# A nanobody against a bacterial SH2 domain-containing protein

The starting design was a 113-residue nanobody that sat against a helix and several neighbouring loops of its target, an SH2 domain-containing protein from Alphaproteobacteria. All structures and binding outcomes described here were computed, and none was measured in an experiment.

Target sequence, possibly one domain of the protein: MCTVDSALQDDCISLVQRRDAEGAYLIRIGTLQTVVTISLRRTWGSRTAFRQSHAIKTPRQPCPNWSCAPEAETPGDALRKAIIGLTMHYRKAVGEGHSPAEEWLVPGN

Starting nanobody: DVQLVESGGGLVQPGGSLRLSCAASESLADIILVAWYRQGPGEQRELVAVINSGGKAHYADSVKGRFTISRDNAKNMVYLLMSNLRPEDTAVYYCNRLGGGPWGQGTQVTVSS

Modelled complex:
């Protein structure tokens, strides 16, 4: 089981602000300056949904990688799922030699 | 598995230079992304520089133009050359895989007049 604390220990992100009472977590990814907000909320059946202010689109992707299943059993699992969805693509693109760009972070509506 | 050990920290005056070293216990060539991080007093750890297996580097805005990361796979070494140091660069510096753990002990850099 993943806790919120352990999900935030991902070394590919920086924590900008943590708002546990509001279920909001403001992070930066790698060396990018854009702040991504991940918002958690309880859903029907005691699961946790997440929403992200931005998705990631690196040169290796045809379109932004919005989650098709933005929920998990616990807040920690939901937060981890959101973070991994962002950092996995970041690490792959950087590992293949692409220079990080702020345009990789695509705002949602 | 492969351990990364930091060294080369010290006390320097503002405007000075320092080169940090990161020694890999085994083949560095097998590590695709190596990064330098730093953690200042009372601050969270932040990513400073990243280098991929082919030598392509990128940097946090706060250190661009002053810091240079490099790697020598034959010697199993990663370096961080820090120039034009400022008091705000004071931190414990860590070398690790990007997104990896566990952390080493780090090497202290103190920039003070």
């Amino acid at each position: 089981m993943c806790t919120v604390d352990s999900a935030l220990q991902d070394d590919c992100i920086s924590l900008v602000q943590r708002r546990d009472a509001e279920g909001a977590y403001l992070i930066r990814i790698g060396t990018l300056q854009t702040v991504v907000t991940i918002s958690l909320r309880r859903t029907w059946g005691s699961r946790t949904a997440f929403r992200q202010s931005h998705a990631i689109k690196t040169p290796r992707q045809p379109c932004p990688n919005w989650s098709c299943a933005p929920e998990a059993e616990t807040p920690g699992d939901a937060l981890r799922k959101a973070i991994i969805g962002l950092t996995m693509h970041y690490r792959k693109a950087v590992g293949e030699g692409h220079s990080p760009a702020e345009e990789w972070l695509v705002p949602g509506n | 598995d492969v351990q990364l050990v930091e060294s080369g920290g010290g006390l320097v005056q503002p405007g000075g230079s320092l080169r940090l070293s990161c020694a890999a216990s085994e083949s560095l060539a097998d590590i695709i992304l190596v990064a330098w991080y730093r953690q200042g007093p009372g601050e969270q750890r932040e990513l400073v520089a990243v280098i991929n297996s082919g030598g392509k580097a990128h940097y946090a805005d706060s250190v661009k133009g002053r810091f240079t990361i490099s790697r020598d796979n034959a010697k199993n070494m990663v370096y961080l050359l820090m120039s034009n140091l400022r008091p705000e660069d004071t931190a414990v510096y860590y070398c690790n895989r990007l997104g990896g753990g566990p952390w080493g002990q780090g090497t202290q850099v103190t920039v003070s007049s």

Residues are numbered sequentially along each chain, without an antibody numbering scheme. In the binder's first complementarity-determining region (CDR1), I32 and L33 lay on the target helix around R91, V94 and G95. In CDR2, N52, K56 and H58 met the end of that helix and the loop beyond it, while L98 of CDR3 bridged target C12 and R91. The framework also took part, with Y37 and W103 against target D11, Q44 against target L15, and L47 against target G30 and T31.

## CDR3 and the edge of CDR2

The L98V substitution in CDR3 made predicted binding much weaker. Leucine had rested against target C12 and R91, whereas the valine mutant could not be placed on the target with confidence. Valine is also hydrophobic, but it is shorter and branches next to the backbone, so it probably fitted this gap poorly.

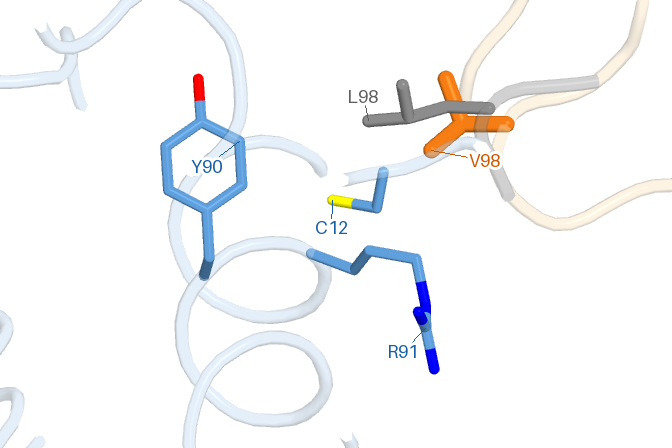
L98V laid onto the earlier pose, with the old side chain in gray, the new one in orange, and target C12, Y90 and R91 in blue. Only one of the repeated predictions is pictured each time, with dashes for its possible hydrogen bonds; a bond that most other predictions lack is treated as absent in the text.

With Y59R in CDR2, predicted binding was greatly reduced. The tyrosine had only grazed target T31, yet the mutant had no reliable binding position. So small a contact does not explain the loss.

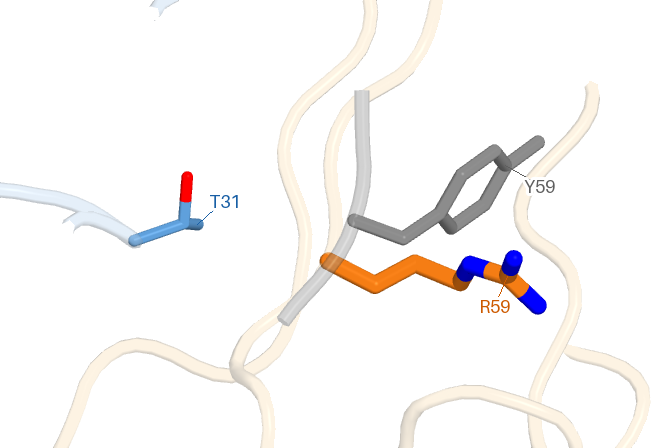
Y59R beside target T31.

G99Y, in CDR3, had a large negative predicted effect. Glycine had made marginal contact with target D11 and C12, and with tyrosine the model found no convincing complex. There may have been too little room for an aromatic ring.

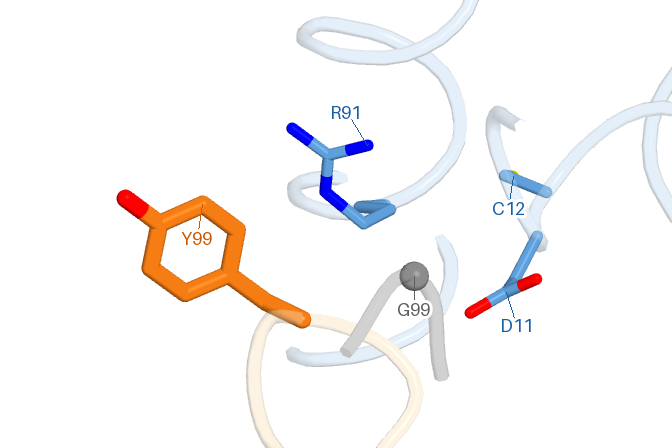
G99Y laid onto the earlier pose, with target D11, C12 and R91.

## The target helix and the loop around D11

The CDR1 mutant L33E was far less likely to bind, by the model. Leucine had covered target R91, V94 and G95, and glutamate left the binder's placement uncertain. A nearby arginine might seem to invite an acid, but this patch probably offered a mostly nonpolar surface, where burying a charge is costly.

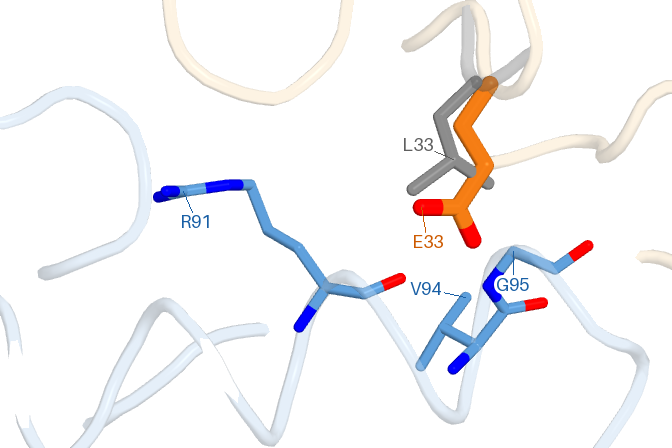
L33E overlaid on the earlier pose, with target R91, V94 and G95.

The modelled interaction got weaker with G100A in CDR3. Glycine had just brushed target D11, and the alanine mutant gave no dependable structure of the complex. A methyl group may have taken up space while offering the aspartate no polar partner.

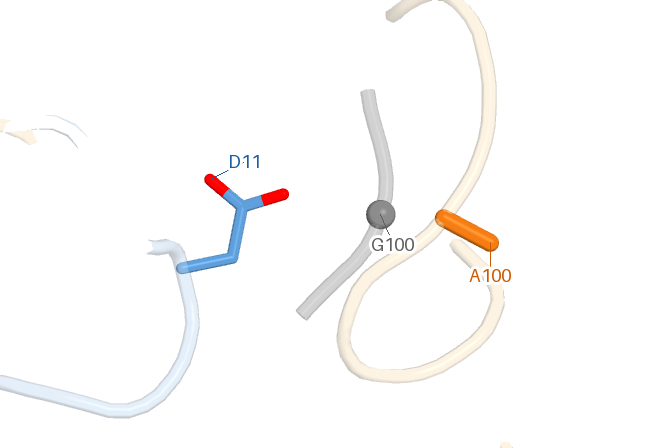
G100A beside target D11.

Back in CDR1, L33R sharply reduced predicted binding. Leucine's fit against target R91, V94 and G95 gave way to an unresolved interface. Arginine would plausibly suffer both from burying its charge and from approaching the target's positive R91.

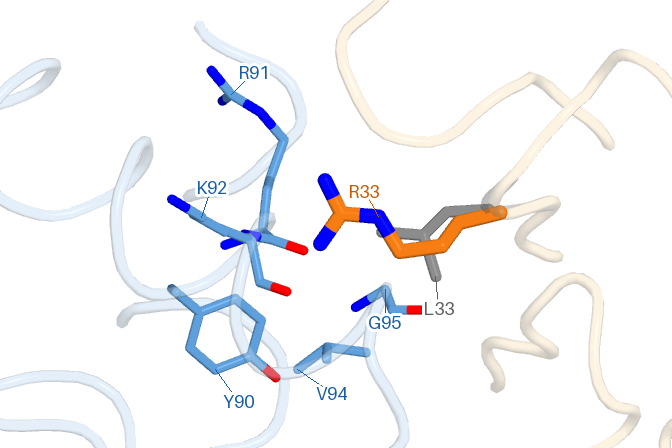
L33R laid onto the earlier pose, with target Y90, R91, K92, V94 and G95.

Predicted binding was much weaker for the CDR3 mutant G99I. Glycine had lain at the fringe of target D11 and C12, but isoleucine yielded no trustworthy arrangement. As with tyrosine, a bulky, largely nonpolar group seemed ill suited to this spot beside an aspartate.

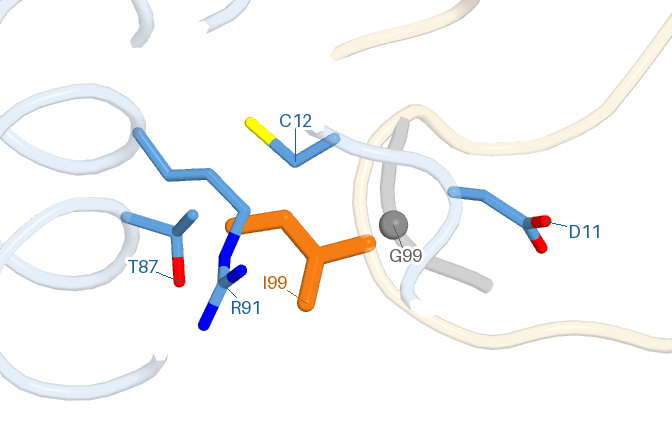
G99I overlaid on the earlier pose, with target D11, C12, T87 and R91.

L33V in CDR1 also had a strongly negative predicted effect. The model could no longer settle the binder on the target, where leucine had met R91, V94 and G95. Valine is uncharged, so the result suggested that this position needed reach and shape as well as hydrophobicity.

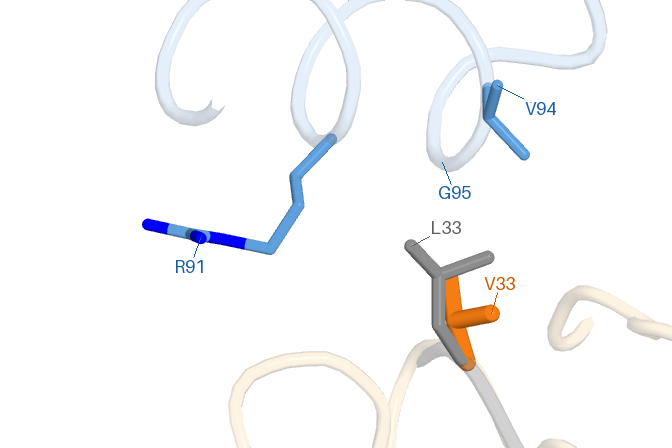
L33V laid onto the earlier pose, with target R91, V94 and G95.

At the neighbouring binder position, I32H reduced predicted binding. Isoleucine had leaned on target G95, and the histidine mutant's position was uncertain. Glycine leaves the helix backbone exposed, and an aliphatic side chain may have covered it better than a polar ring. The starting nanobody remained the best design so far.

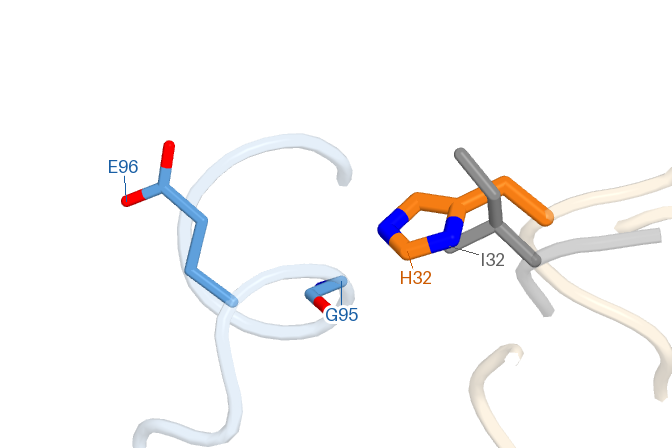
I32H beside target G95 and E96.

## CDR3 along target D11

G100N improved predicted binding. Where glycine had scarcely reached target D11, the new residue formed a hydrogen bond to it through its own backbone. Glycine has the same backbone atoms, so asparagine may have helped indirectly, by favoring a loop shape that presented them to the aspartate. This mutant became the best design so far.

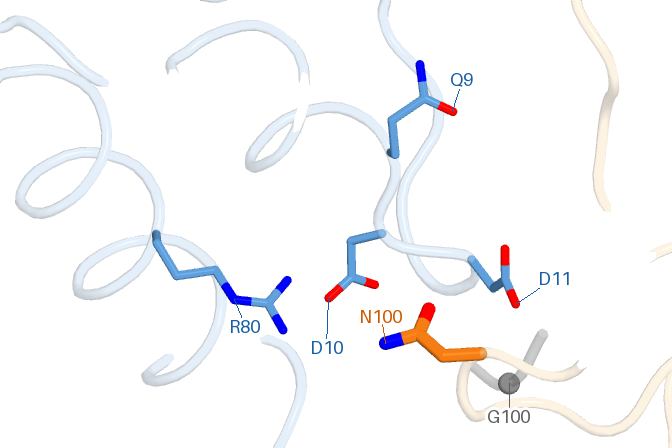
G100N with target Q9, D10, D11 and R80.

Added to that design, G101L made the modelled interaction much weaker. Glycine had been in only faint contact with target D11, and the leucine mutant could not be reliably positioned. A large hydrophobic group may have disturbed the loop, although the contacts do not show how.

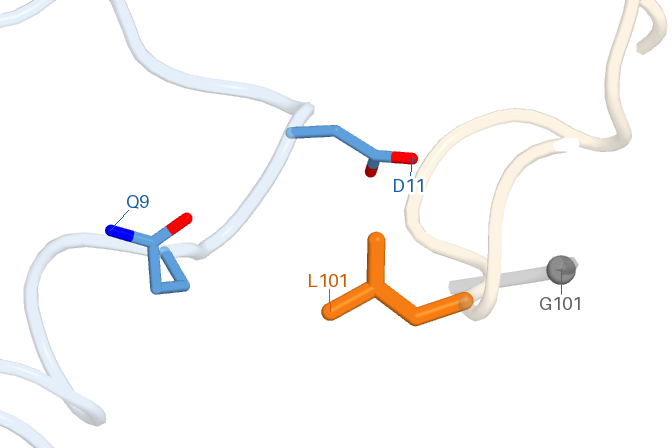
G101L with target Q9 and D11.

G101S, at the same position, made the modelled interaction stronger. Serine hardly touched target D11, just as glycine had, but backbone hydrogen bonds appeared from binder L98 to target R91 and from binder G99 to target D11. Serine is less flexible than glycine and perhaps steadied its neighbours in a useful conformation. The best design so far now carried G100N and G101S.

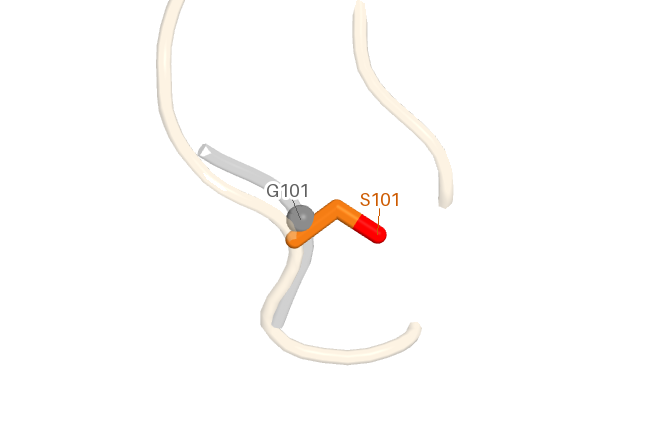
G101S, with no target residue near enough to be drawn.

## The CDR2 and CDR3 sides of the interface

The CDR2 substitution K56R greatly reduced predicted binding. Lysine had lain against target G97 and hydrogen-bonded to target S99, while arginine produced no credible complex. The positive charge was preserved, which pointed to arginine's broader tip or different bonding geometry as the likely problem.

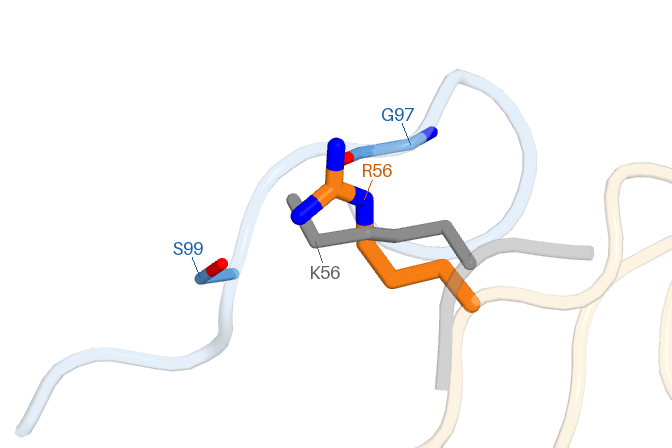
K56R with target G97 and S99.

In CDR3, L98I left the nanobody far less likely to bind, by the model. Leucine had contacted target C12 and bonded through its backbone to target R91, but the mutant's interface was poorly defined. Isoleucine matches leucine in size and shares valine's branch next to the backbone, so that early branch may have hurt both mutants.

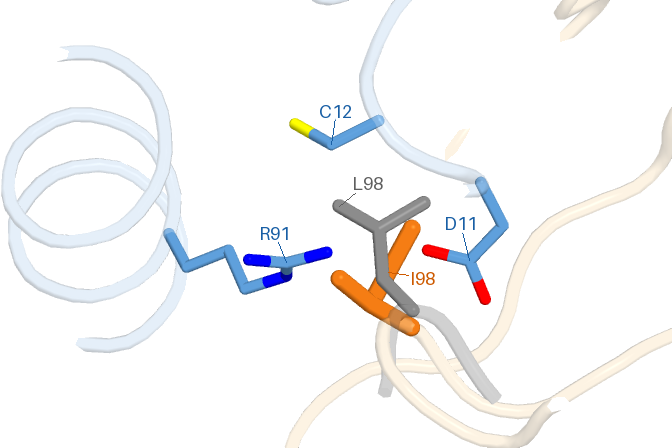
L98I laid onto the earlier pose, with target D11, C12 and R91.

The predicted effect of G99N in CDR3 was positive. Asparagine kept the backbone hydrogen bond that glycine had made to target D11, so the contacts at this position do not explain the gain. A modest polar side chain may have suited the site better than tyrosine or isoleucine, though those were tried before the loop had changed. G99N joined G100N and G101S in the best design so far.

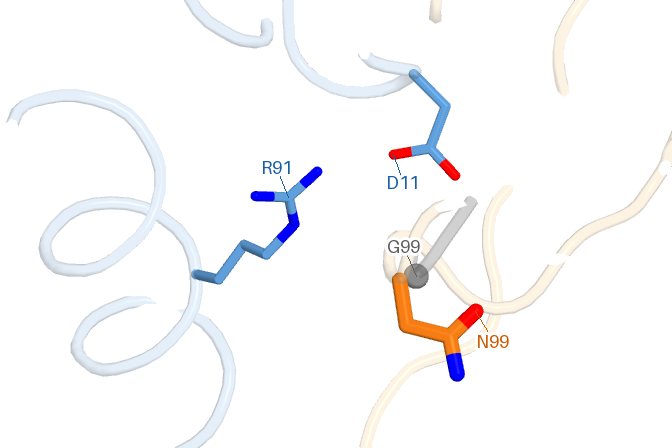
G99N with target D11 and R91.

Predicted binding became much weaker with Y59K in CDR2. Tyrosine had still only skimmed target T31, and the lysine mutant had no clear placement. Since arginine had behaved similarly, the ring may have supported the nanobody's own structure, or a positive charge may have been unwelcome there.

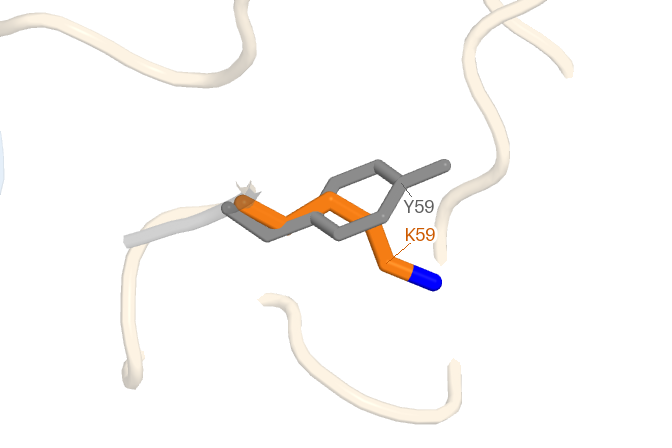
Y59K overlaid on the earlier pose, with no target residue near enough to be drawn.

## The target's acidic loop and helix face

N100R in CDR3 had a large negative predicted effect. By this stage the asparagine rested on target D10 and hydrogen-bonded to the backbone of target D11, besides bonding to D11 through its own backbone. With arginine, the model lost confidence in the complex. Opposite charges can attract, but a compact amide probably met a local geometry that the long arginine could not.

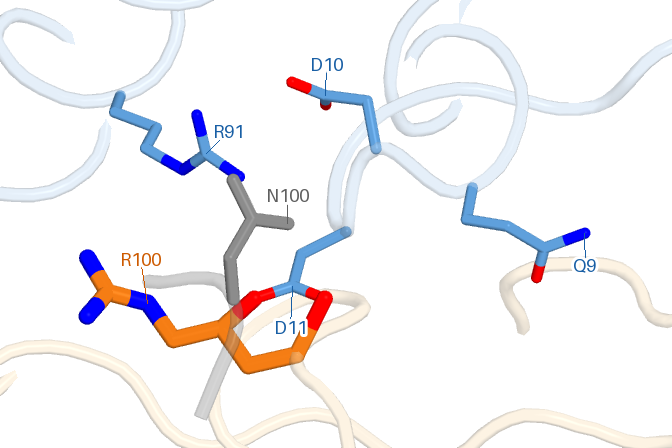
N100R with target Q9, D10, D11 and R91.

With L33M in CDR1, the modelled interaction got far weaker. Leucine had kept its place on target R91, V94 and G95, whereas methionine gave no secure fit. Even a hydrophobic residue of similar size was a poor replacement, suggesting that leucine's particular branched shape mattered.

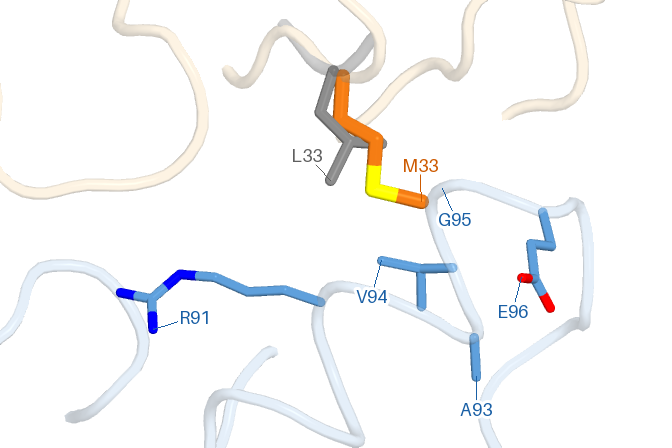
L33M laid onto the earlier pose, with target R91, A93, V94, G95 and E96.

## The whole interface

The best design overall carried G99N, G100N and G101S. Its predicted binding was much stronger than that of the starting nanobody, and its interface was modelled with confidence.

Final nanobody: DVQLVESGGGLVQPGGSLRLSCAASESLADIILVAWYRQGPGEQRELVAVINSGGKAHYADSVKGRFTISRDNAKNMVYLLMSNLRPEDTAVYYCNRLNNSPWGQGTQVTVSS

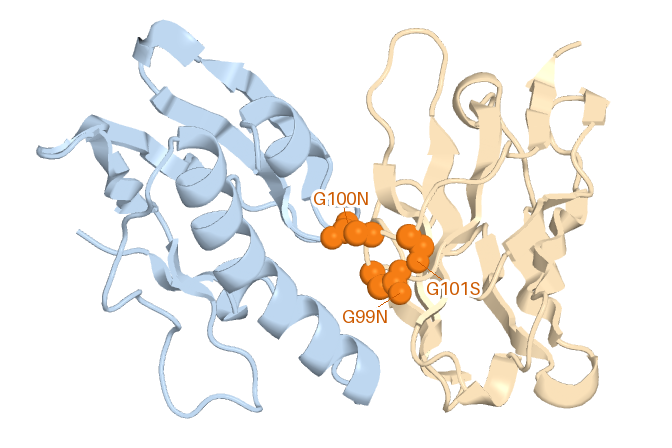
The final complex, with the target in pale blue, the binder in pale orange and the side chains that differ from the start as orange spheres.

Against the target helix, the predictions favored closely fitted aliphatic side chains: binder I32 on target G95, binder L33 across target R91, V94 and G95, and binder L98 between target C12 and R91. Beside the target's D10 and D11, they favored small, neutral, polar residues, with asparagine at binder positions 99 and 100 and serine at 101. Much of the modelled bonding there ran through the binder's backbone.

In CDR2, the predictions favored keeping K56, which still lay on target G97 in the final design, and Y59, despite its slight contact. Binder N52 and H58 hydrogen-bonded to target G95 and Y90, respectively, and framework Y37, L47 and W103 completed the interface, but no alternatives were tried at those positions.

By the model, the changes to avoid were bulky hydrophobic residues at binder positions 99 and 101, alanine or arginine at 100, histidine at 32, either charge at 33 and a positive charge at 59. Even conservative substitutions at 33, 56 and 98 were strongly disfavored, so this target appeared to select for side-chain shape as well as chemical class.